# Side-chain swaps in a minibinder against Fas apoptotic inhibitory molecule 1

The starting design was a 66-residue minibinder that set a strand and a helix against Fas apoptotic inhibitory molecule 1 from gobies (Gobiidae). None of these binders was made or assayed; all structures and binding effects are predictions.

Target sequence, possibly a single domain of the protein: MRRIRSVCAVWEVSLSDAVYKVEFEHGTTTGKRVVYVNGQEVLRRDWMFRLVGSESFPLGLTGTKAVIQIQALEGFSYEYSLLVNGLTLQKFTQNRSRTTQTWFLVLDQVQYRMVFEKDTLDVWCNGQKMLSNSEFVEDGSQTRFVIGEHEIVLKAFTEQQQQKGRRGITYCLLVDGAVICS

Starting binder sequence: ERFKVLSVQISKAIDEDGNEYPVFDFKVEFSEKDIPRSELIRRNYDQLRYFLRENYPGEKIEIKVR

The predicted pose of the binder on its target:
Amino acid sequence: MRRIRSVCAVWEVSLSDAVYKVEFEHGTTTGKRVVYVNGQEVLRRDWMFRLVGSESFPLGLTGTKAVIQIQALEGFSYEYSLLVNGLTLQKFTQNRSRTTQTWFLVLDQVQYRMVFEKDTLDVWCNGQKMLSNSEFVEDGSQTRFVIGEHEIVLKAFTEQQQQKGRRGITYCLLVDGAVICS
Amino acid sequence: ERFKVLSVQISKAIDEDGNEYPVFDFKVEFSEKDIPRSELIRRNYDQLRYFLRENYPGEKIEIKVR
Repeated sequence: MRRIRSVCAVWEVSLSDAVYKVEFEHGTTTGKRVVYVNGQEVLRRDWMFRLVGSESFPLGLTGTKAVIQIQALEGFSYEYSLLVNGLTLQKFTQNRSRTTQTWFLVLDQVQYRMVFEKDTLDVWCNGQKMLSNSEFVEDGSQTRFVIGEHEIVLKAFTEQQQQKGRRGITYCLLVDGAVICS
Repeated sequence: ERFKVLSVQISKAIDEDGNEYPVFDFKVEFSEKDIPRSELIRRNYDQLRYFLRENYPGEKIEIKVR
């Protein structure tokens, strides 16, 4: 059975556990509001007296809060924006690109999206928070965990080019001792 | 010197101007037994600060080590 949707806004939110596609339907006459996350309906209001306002819903497995804002423009049009943990999507994404590192790799014919959270040293693999051990050593940190029989080491270290005052920390992933290019 | 990170908790604090900034609370374990814990923390604090500051350029942060 084919579903027909009147989606007026779409956003993509990358979280540590997964990437989420957020879709919003808005009935500009009825005040209808429908939210889809990765194709699944998570919120529906078939009628709203107020045509503007906001809708709040949880997103993902990491305690993230999403808020869709509806604002009127001139005439009979509307502007839609997404807040993530109180930030604009742009600012949230900028913060995440600075504080996380992502690798895509294939182990034993399984694809992995592996996310390292630089501030907590937590590692996520395909939506699962890994049991890992982190240690600071002479030139940085090492975070160790396993996937099946594979030993994974995530290294964060300083480079010699620190004399230039430009480069900070390099993040490197090793699988069974072999470096994986990012 | 080496130390293990047992946990990191992040909270928020407010400065004198009302601006939010992150507070990183590190629980750590040192293998060295002949040096007082407070001294081991002091010797390794700059590495932790450098590691975090590179991810928060130009932003105020606070680091606690236990």

The binder's first strand paired with a target strand through backbone hydrogen bonds, F3 with target F136 and V5 with target S134. On the binder helix, Q47, L48 and F51 gathered around F136, and F51 also reached target L121, A156 and I169. Binder I10, F24, L52 and Y56 lay around D119 in a target loop, while binder E59 formed a salt bridge with target R98.

A script chose the swaps. Each mutant was built from, and compared with, the best design so far, called the template.

## 1. E1L/L48I/F51Y

E1L/L48I/F51Y improved predicted binding. Binder Y51 kept the contacts that phenylalanine had made with target L121, F136 and I169, gave up A156, and now lay against K118 and hydrogen-bonded to its backbone. Binder I48 stayed on F136, and L1 rested on target E138, whereas E1 had only grazed F136 and V137. Elsewhere, binder V5 gained packing against target S134 and binder F26 against F136, while binder N55 lost its contact with K118.

Tyrosine plausibly suited this site by adding a polar anchor while keeping the ring, although no swap could be credited alone. All three were carried forward in the new template.

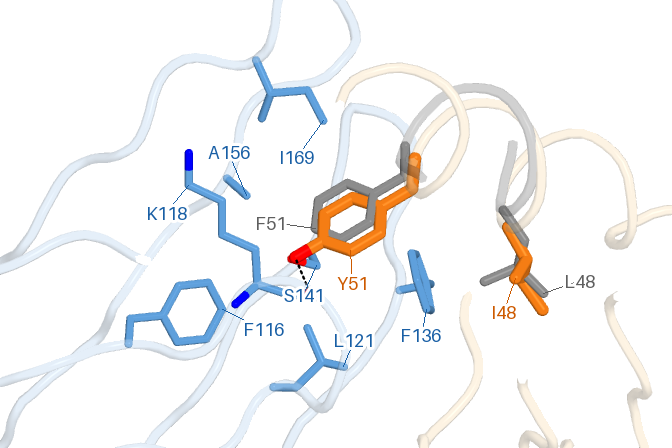
F51Y and L48I near target K118, L121, F136 and I169, with old side chains in gray, new ones in orange and target residues in blue. In every panel, a dashed line is a polar contact in that particular model; the text goes by what most predictions agree on, which may be fewer bonds.

## 2. Y51I

With Y51I, the design was far less likely to bind, by the model. The binder's tyrosine had spanned target L121, F136 and I169 and bonded to the K118 backbone, but the mutant could not be placed reliably on the target. Isoleucine is hydrophobic but shorter, branched and without a hydroxyl, which suggested that the site needed the reach of an aromatic ring. The template kept Y51.

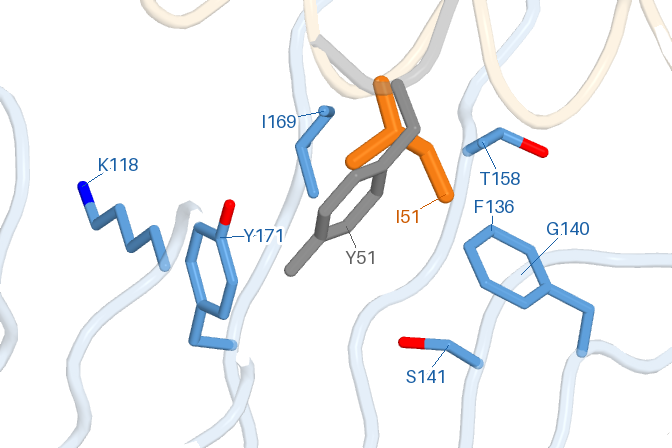
Y51I among target K118, F136, I169 and Y171.

## 3. R2W/L52Y

The pair R2W/L52Y was predicted to be strongly deleterious. Binder W2 still lay against target E135 and V137 but could not replace arginine's salt bridge to E135. Binder L52 had only brushed target D119, whereas Y52 pressed against it and hydrogen-bonded to its backbone.

The lost charge pair, or crowding of the acidic D119 by a larger ring, may have outweighed the new bond, but the contacts did not settle the cause. Neither swap was retained.

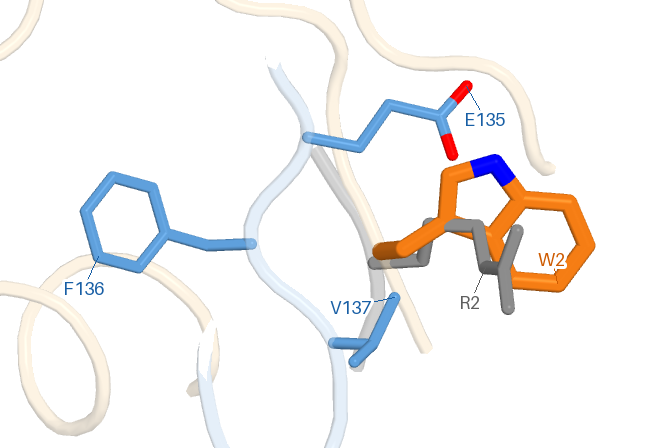
R2W beside target E135, F136 and V137.

## 4. V5R

V5R made predicted binding much weaker. Binder V5 had paired with the backbone of target S134 and fitted its side chain against L121, S134 and F136. No dependable binding geometry emerged with arginine. Valine favors strands and fits small nonpolar spaces, so a long, charged replacement probably disturbed both the packing and the strand pairing. The template was left as it was.

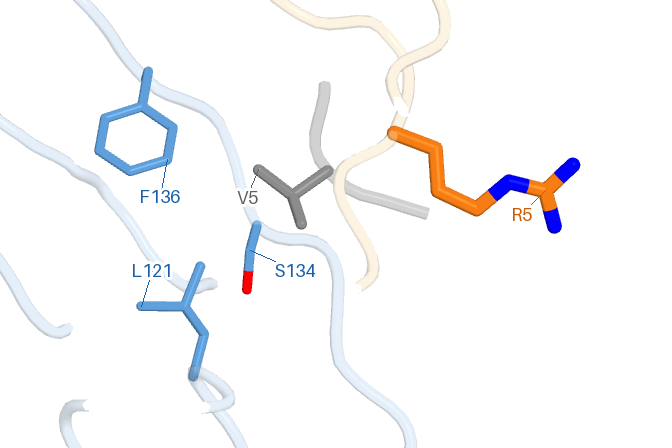
V5R superimposed on the template's pose, with target L121, S134 and F136.

## 5. F3L/V8Y

For F3L/V8Y, predicted binding was greatly reduced. In the template, binder F3 had met target F136 through both backbone and side chain, and binder V8 had touched target T120. The mutant's placement was too uncertain to assign new contacts. Leucine may have covered F136 less well, or tyrosine may have been too large beside T120; the two effects could not be separated. Both swaps were dropped.

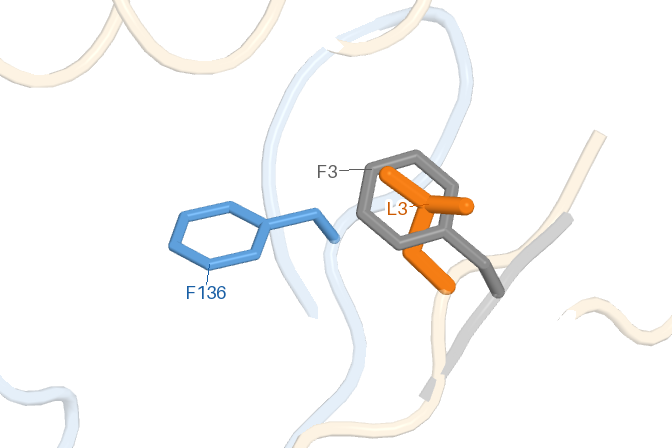
F3L next to target F136.

## 6. F24R

The model rated F24R far less likely to bind. F24, on the binder's second strand, had rested against target D119. Although arginine can in principle pair with aspartate, the mutant had no well-defined position on the target. The phenyl ring may have supported the binder's own fold as well as the interface, a role that a flexible, charged side chain would fill poorly. F24 stayed in the template.

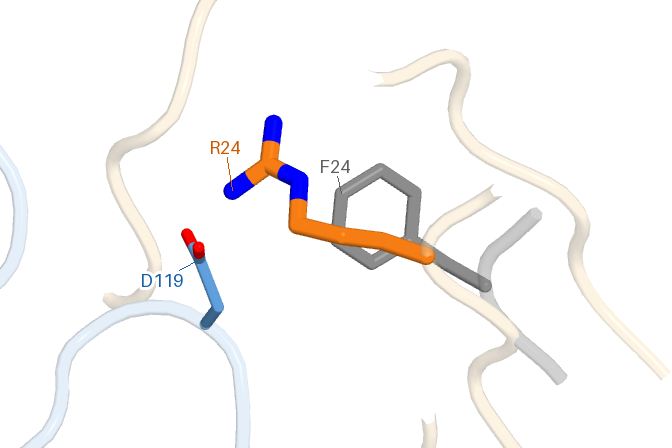
F24R superimposed on the template's pose, beside target D119.

## 7. F3R/K4Y/F24Q

Combining F3R/K4Y/F24Q sharply reduced predicted binding. Binder F3, K4 and F24 had contacted target F136, E135 and D119, respectively, and no trustworthy complex was obtained after the swaps. Replacing two aromatic rings with polar side chains was a plausible cause, consistent with mutants 5 and 6, although K4Y could also have contributed. None of the three was kept.

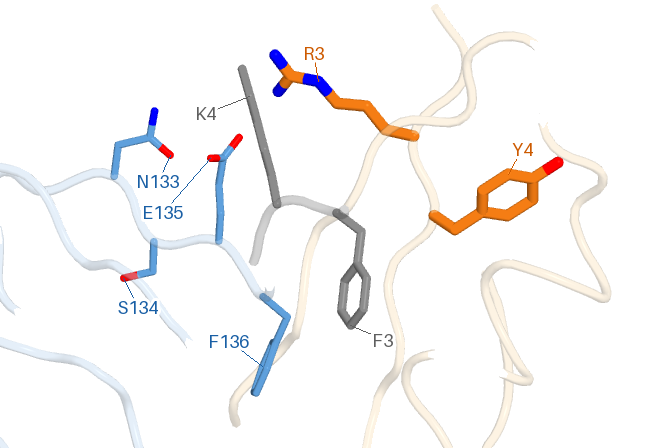
F3R and K4Y superimposed on the template's pose, along target N133, S134, E135 and F136.

## 8. R2K/F26A

Predicted binding was much weaker with R2K/F26A. Binder R2 had formed a salt bridge with target E135 and touched V137, while binder F26 had leaned on target F136. Neither K2 nor A26 held a consistent contact, and the binder sat differently on the target. Because lysine preserved the positive charge, removal of the F26 ring seemed the likelier cause, but it was not examined alone. The template did not change.

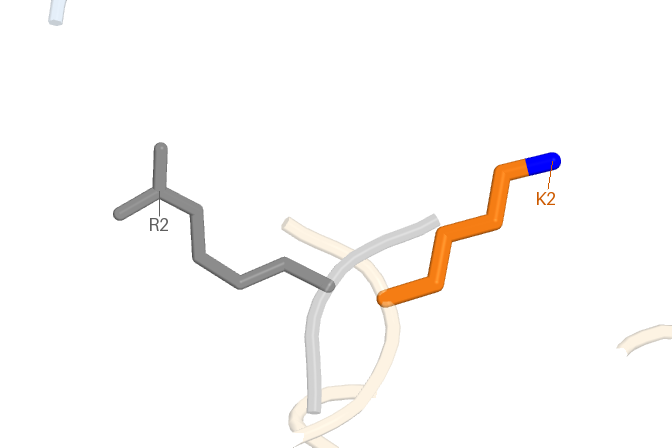
R2K with the template binder superimposed on the mutant's pose, and no target residue near enough to be drawn.

## 9. F3R/I10L

F3R/I10L was predicted to be highly deleterious. Binder F3 had lain against target F136 and binder I10 against target T120, but the model could not position the mutant with confidence. As in mutants 5 and 7, loss of the ring at position 3 accompanied a large decline. That pattern pointed to a need for an aromatic residue there, though each case included other swaps. The mutant was set aside.

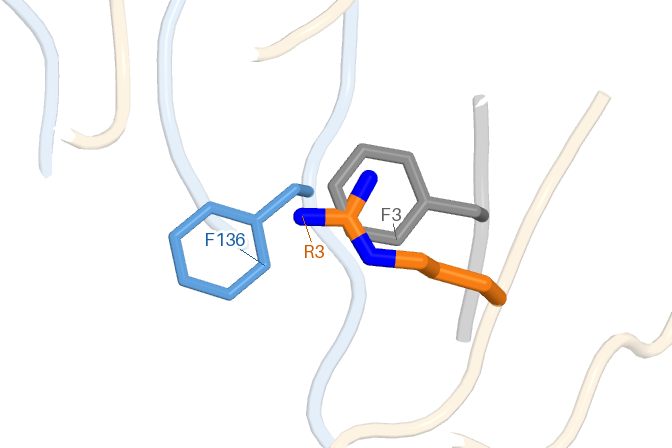
F3R next to target F136.

## 10. N44A/E54L

N44A/E54L made predicted binding much stronger. Binder position 44 had no persistent target contact before or after. Binder E54 had lain against target G168 and I169, whereas L54 met T158 and I169. Binder R2 lost its packing against target E135 but kept the salt bridge.

Removing a carboxylate from beside the nonpolar I169 may have lowered the cost of shedding water, and alanine at position 44 may have steadied the helix. Their shares were unresolved, and both swaps entered the template.

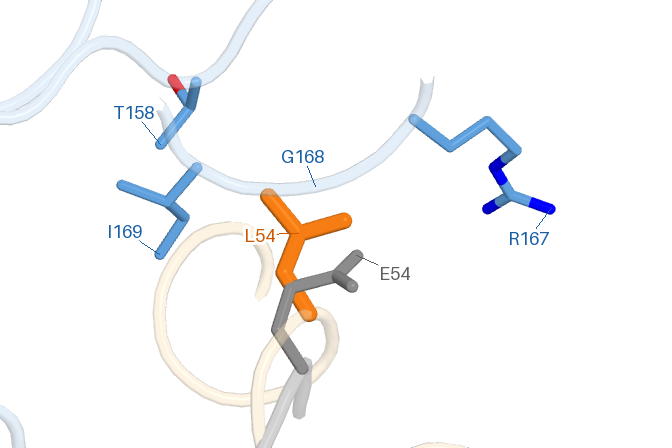
E54L among target T158, R167, G168 and I169.

## 11. L1H/R2I

L1H/R2I left predicted binding about the same. Binder residue 1 hydrogen-bonded to target E138 through its own backbone, an interaction that histidine preserved. Binder I2 kept the contact with target V137 but lost the salt bridge to E135. That bridge therefore appeared dispensable here, which shifted suspicion in mutants 3 and 8 toward L52Y and F26A. The template retained L1 and R2.

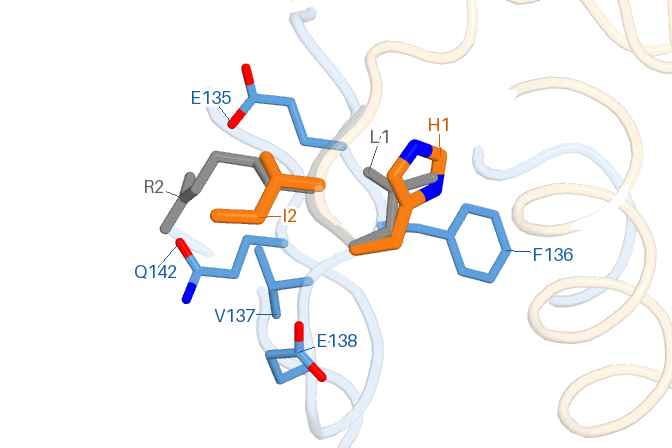
R2I and L1H near target E135, V137 and E138.

## 12. N55L

The single swap N55L was predicted to be beneficial. Binder N55 had made a hydrogen bond from its backbone to target R98, whereas L55 nestled against target K118 and D119. Elsewhere, binder Y51 gained a hydrogen bond to target Y171, and binder Y56 and R2 gained packing against target T99 and E135, respectively.

Even charged residues offer nonpolar carbon surface, and leucine probably used it to seat this end of the helix more closely. The mutant became the template.

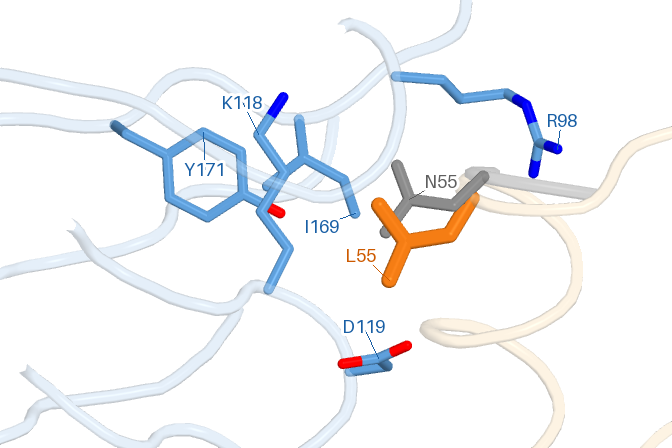
N55L among target R98, K118, D119 and Y171.

## 13. L54A/Y56F

With L54A/Y56F, predicted binding was essentially unchanged. Binder A54 still touched target I169 but no longer reached T158 or R167. Binder F56 lost the hydrogen bond to target D119, while its ring stayed against T99 and D119 and also met R98. Binder R2 again lost its packing against target E135.

Unless the swaps offset each other, neither leucine's bulk nor the tyrosine hydroxyl was essential. Any benefit from E54L may thus have come mainly from removing glutamate. The swaps were not carried forward.

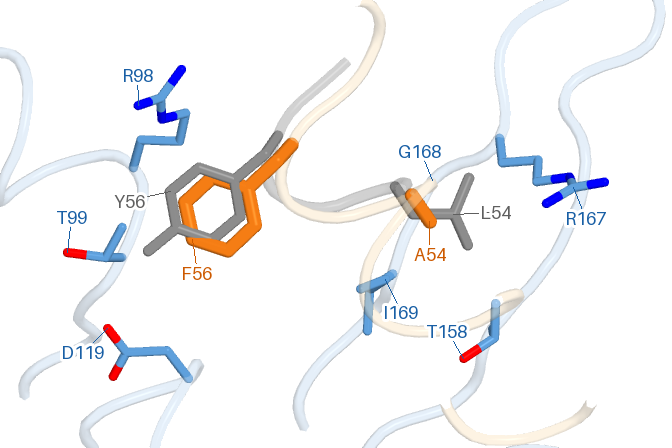
L54A and Y56F with target R98, T99, D119, T158 and I169.

## 14. F3Y/Y50R

F3Y/Y50R was predicted to be roughly neutral. Binder Y3 preserved both the backbone pairing and the side-chain contact with target F136, in keeping with a preference for a ring there. Binder Y50 had touched target T158 and bonded to the E159 backbone, whereas R50 found no lasting partner. Binder Q47 and L52 gained contacts with target F136 and D119, respectively, and binder L54 lost T158. The Y50 contacts appeared either minor or compensated, and the template stood.

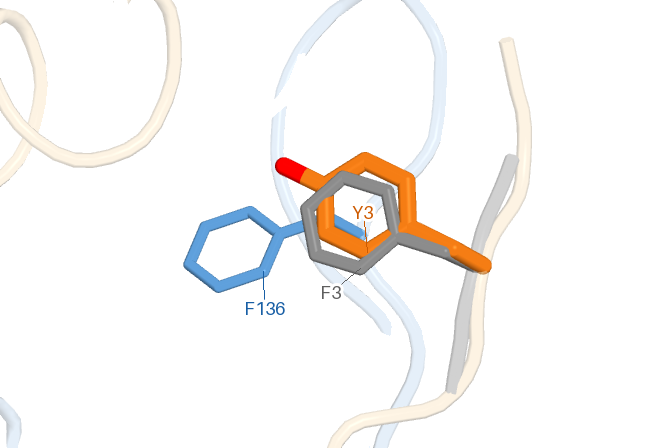
F3Y next to target F136.

## 15. Y50E

Y50E produced no appreciable change in predicted binding. Binder E50 lost the tyrosine's contact with target T158 and its hydrogen bond to the E159 backbone, and formed nothing stable in their place. Since side chains of either charge were tolerated, position 50 probably lay at the solvent-exposed rim and contributed little. The template kept Y50.

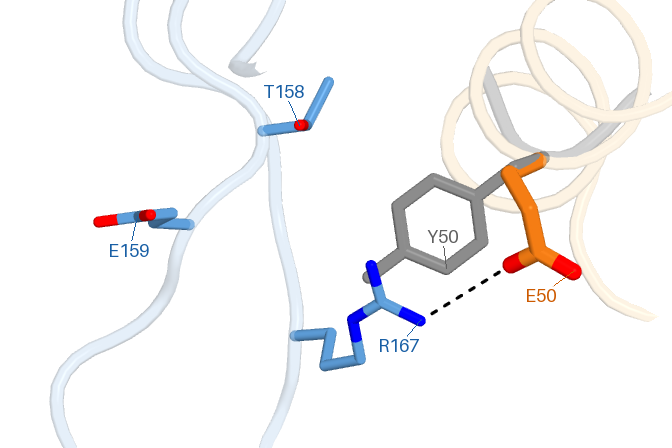
Y50E near target T158, E159 and R167.

## The resulting design and the target's preferences

The best design overall was mutant 12, which carried E1L/N44A/L48I/F51Y/E54L/N55L. Its predicted binding was much stronger than that of the starting design, and its interface was modelled with confidence.

Final binder sequence: LRFKVLSVQISKAIDEDGNEYPVFDFKVEFSEKDIPRSELIRRAYDQIRYYLRLLYPGEKIEIKVR

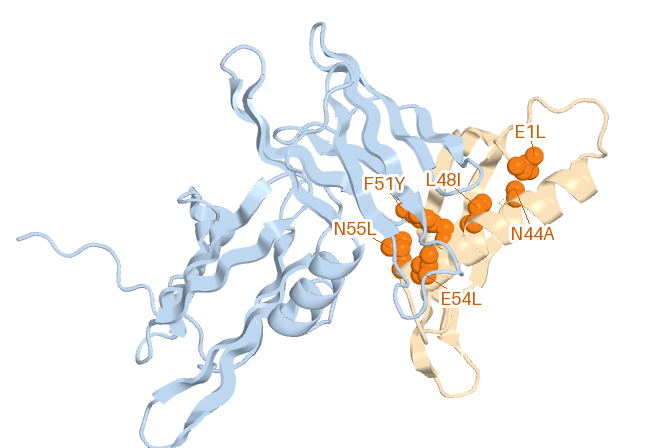
The whole final complex, with the target in pale blue, the binder in pale orange and side chains that differ from the start as orange spheres.

The predictions favored a binder that paired a strand with target S134 and F136 and covered the nonpolar patch of L121, F136 and I169. Single swaps gave the clearest support for a compact valine at binder position 5, aromatic rings at 24 and 51, and leucine at 55. Tyrosine at 51 also offered hydrogen bonds to target K118 and Y171. Combined swaps suggested, less firmly, rings at binder positions 3 and 26 and a nonpolar residue at 54, alongside alanine at 44.

The model disfavored arginine at binder positions 5 and 24 and isoleucine at 51, while tyrosine at 8 or 52 remained suspect. Positions 1, 2 and 50 tolerated some variation, as did the hydroxyl of Y56. Overall, the predictions favored preserving the paired strand and the aromatic and aliphatic cover around target F136 and D119 over maintaining polar contacts at the rim.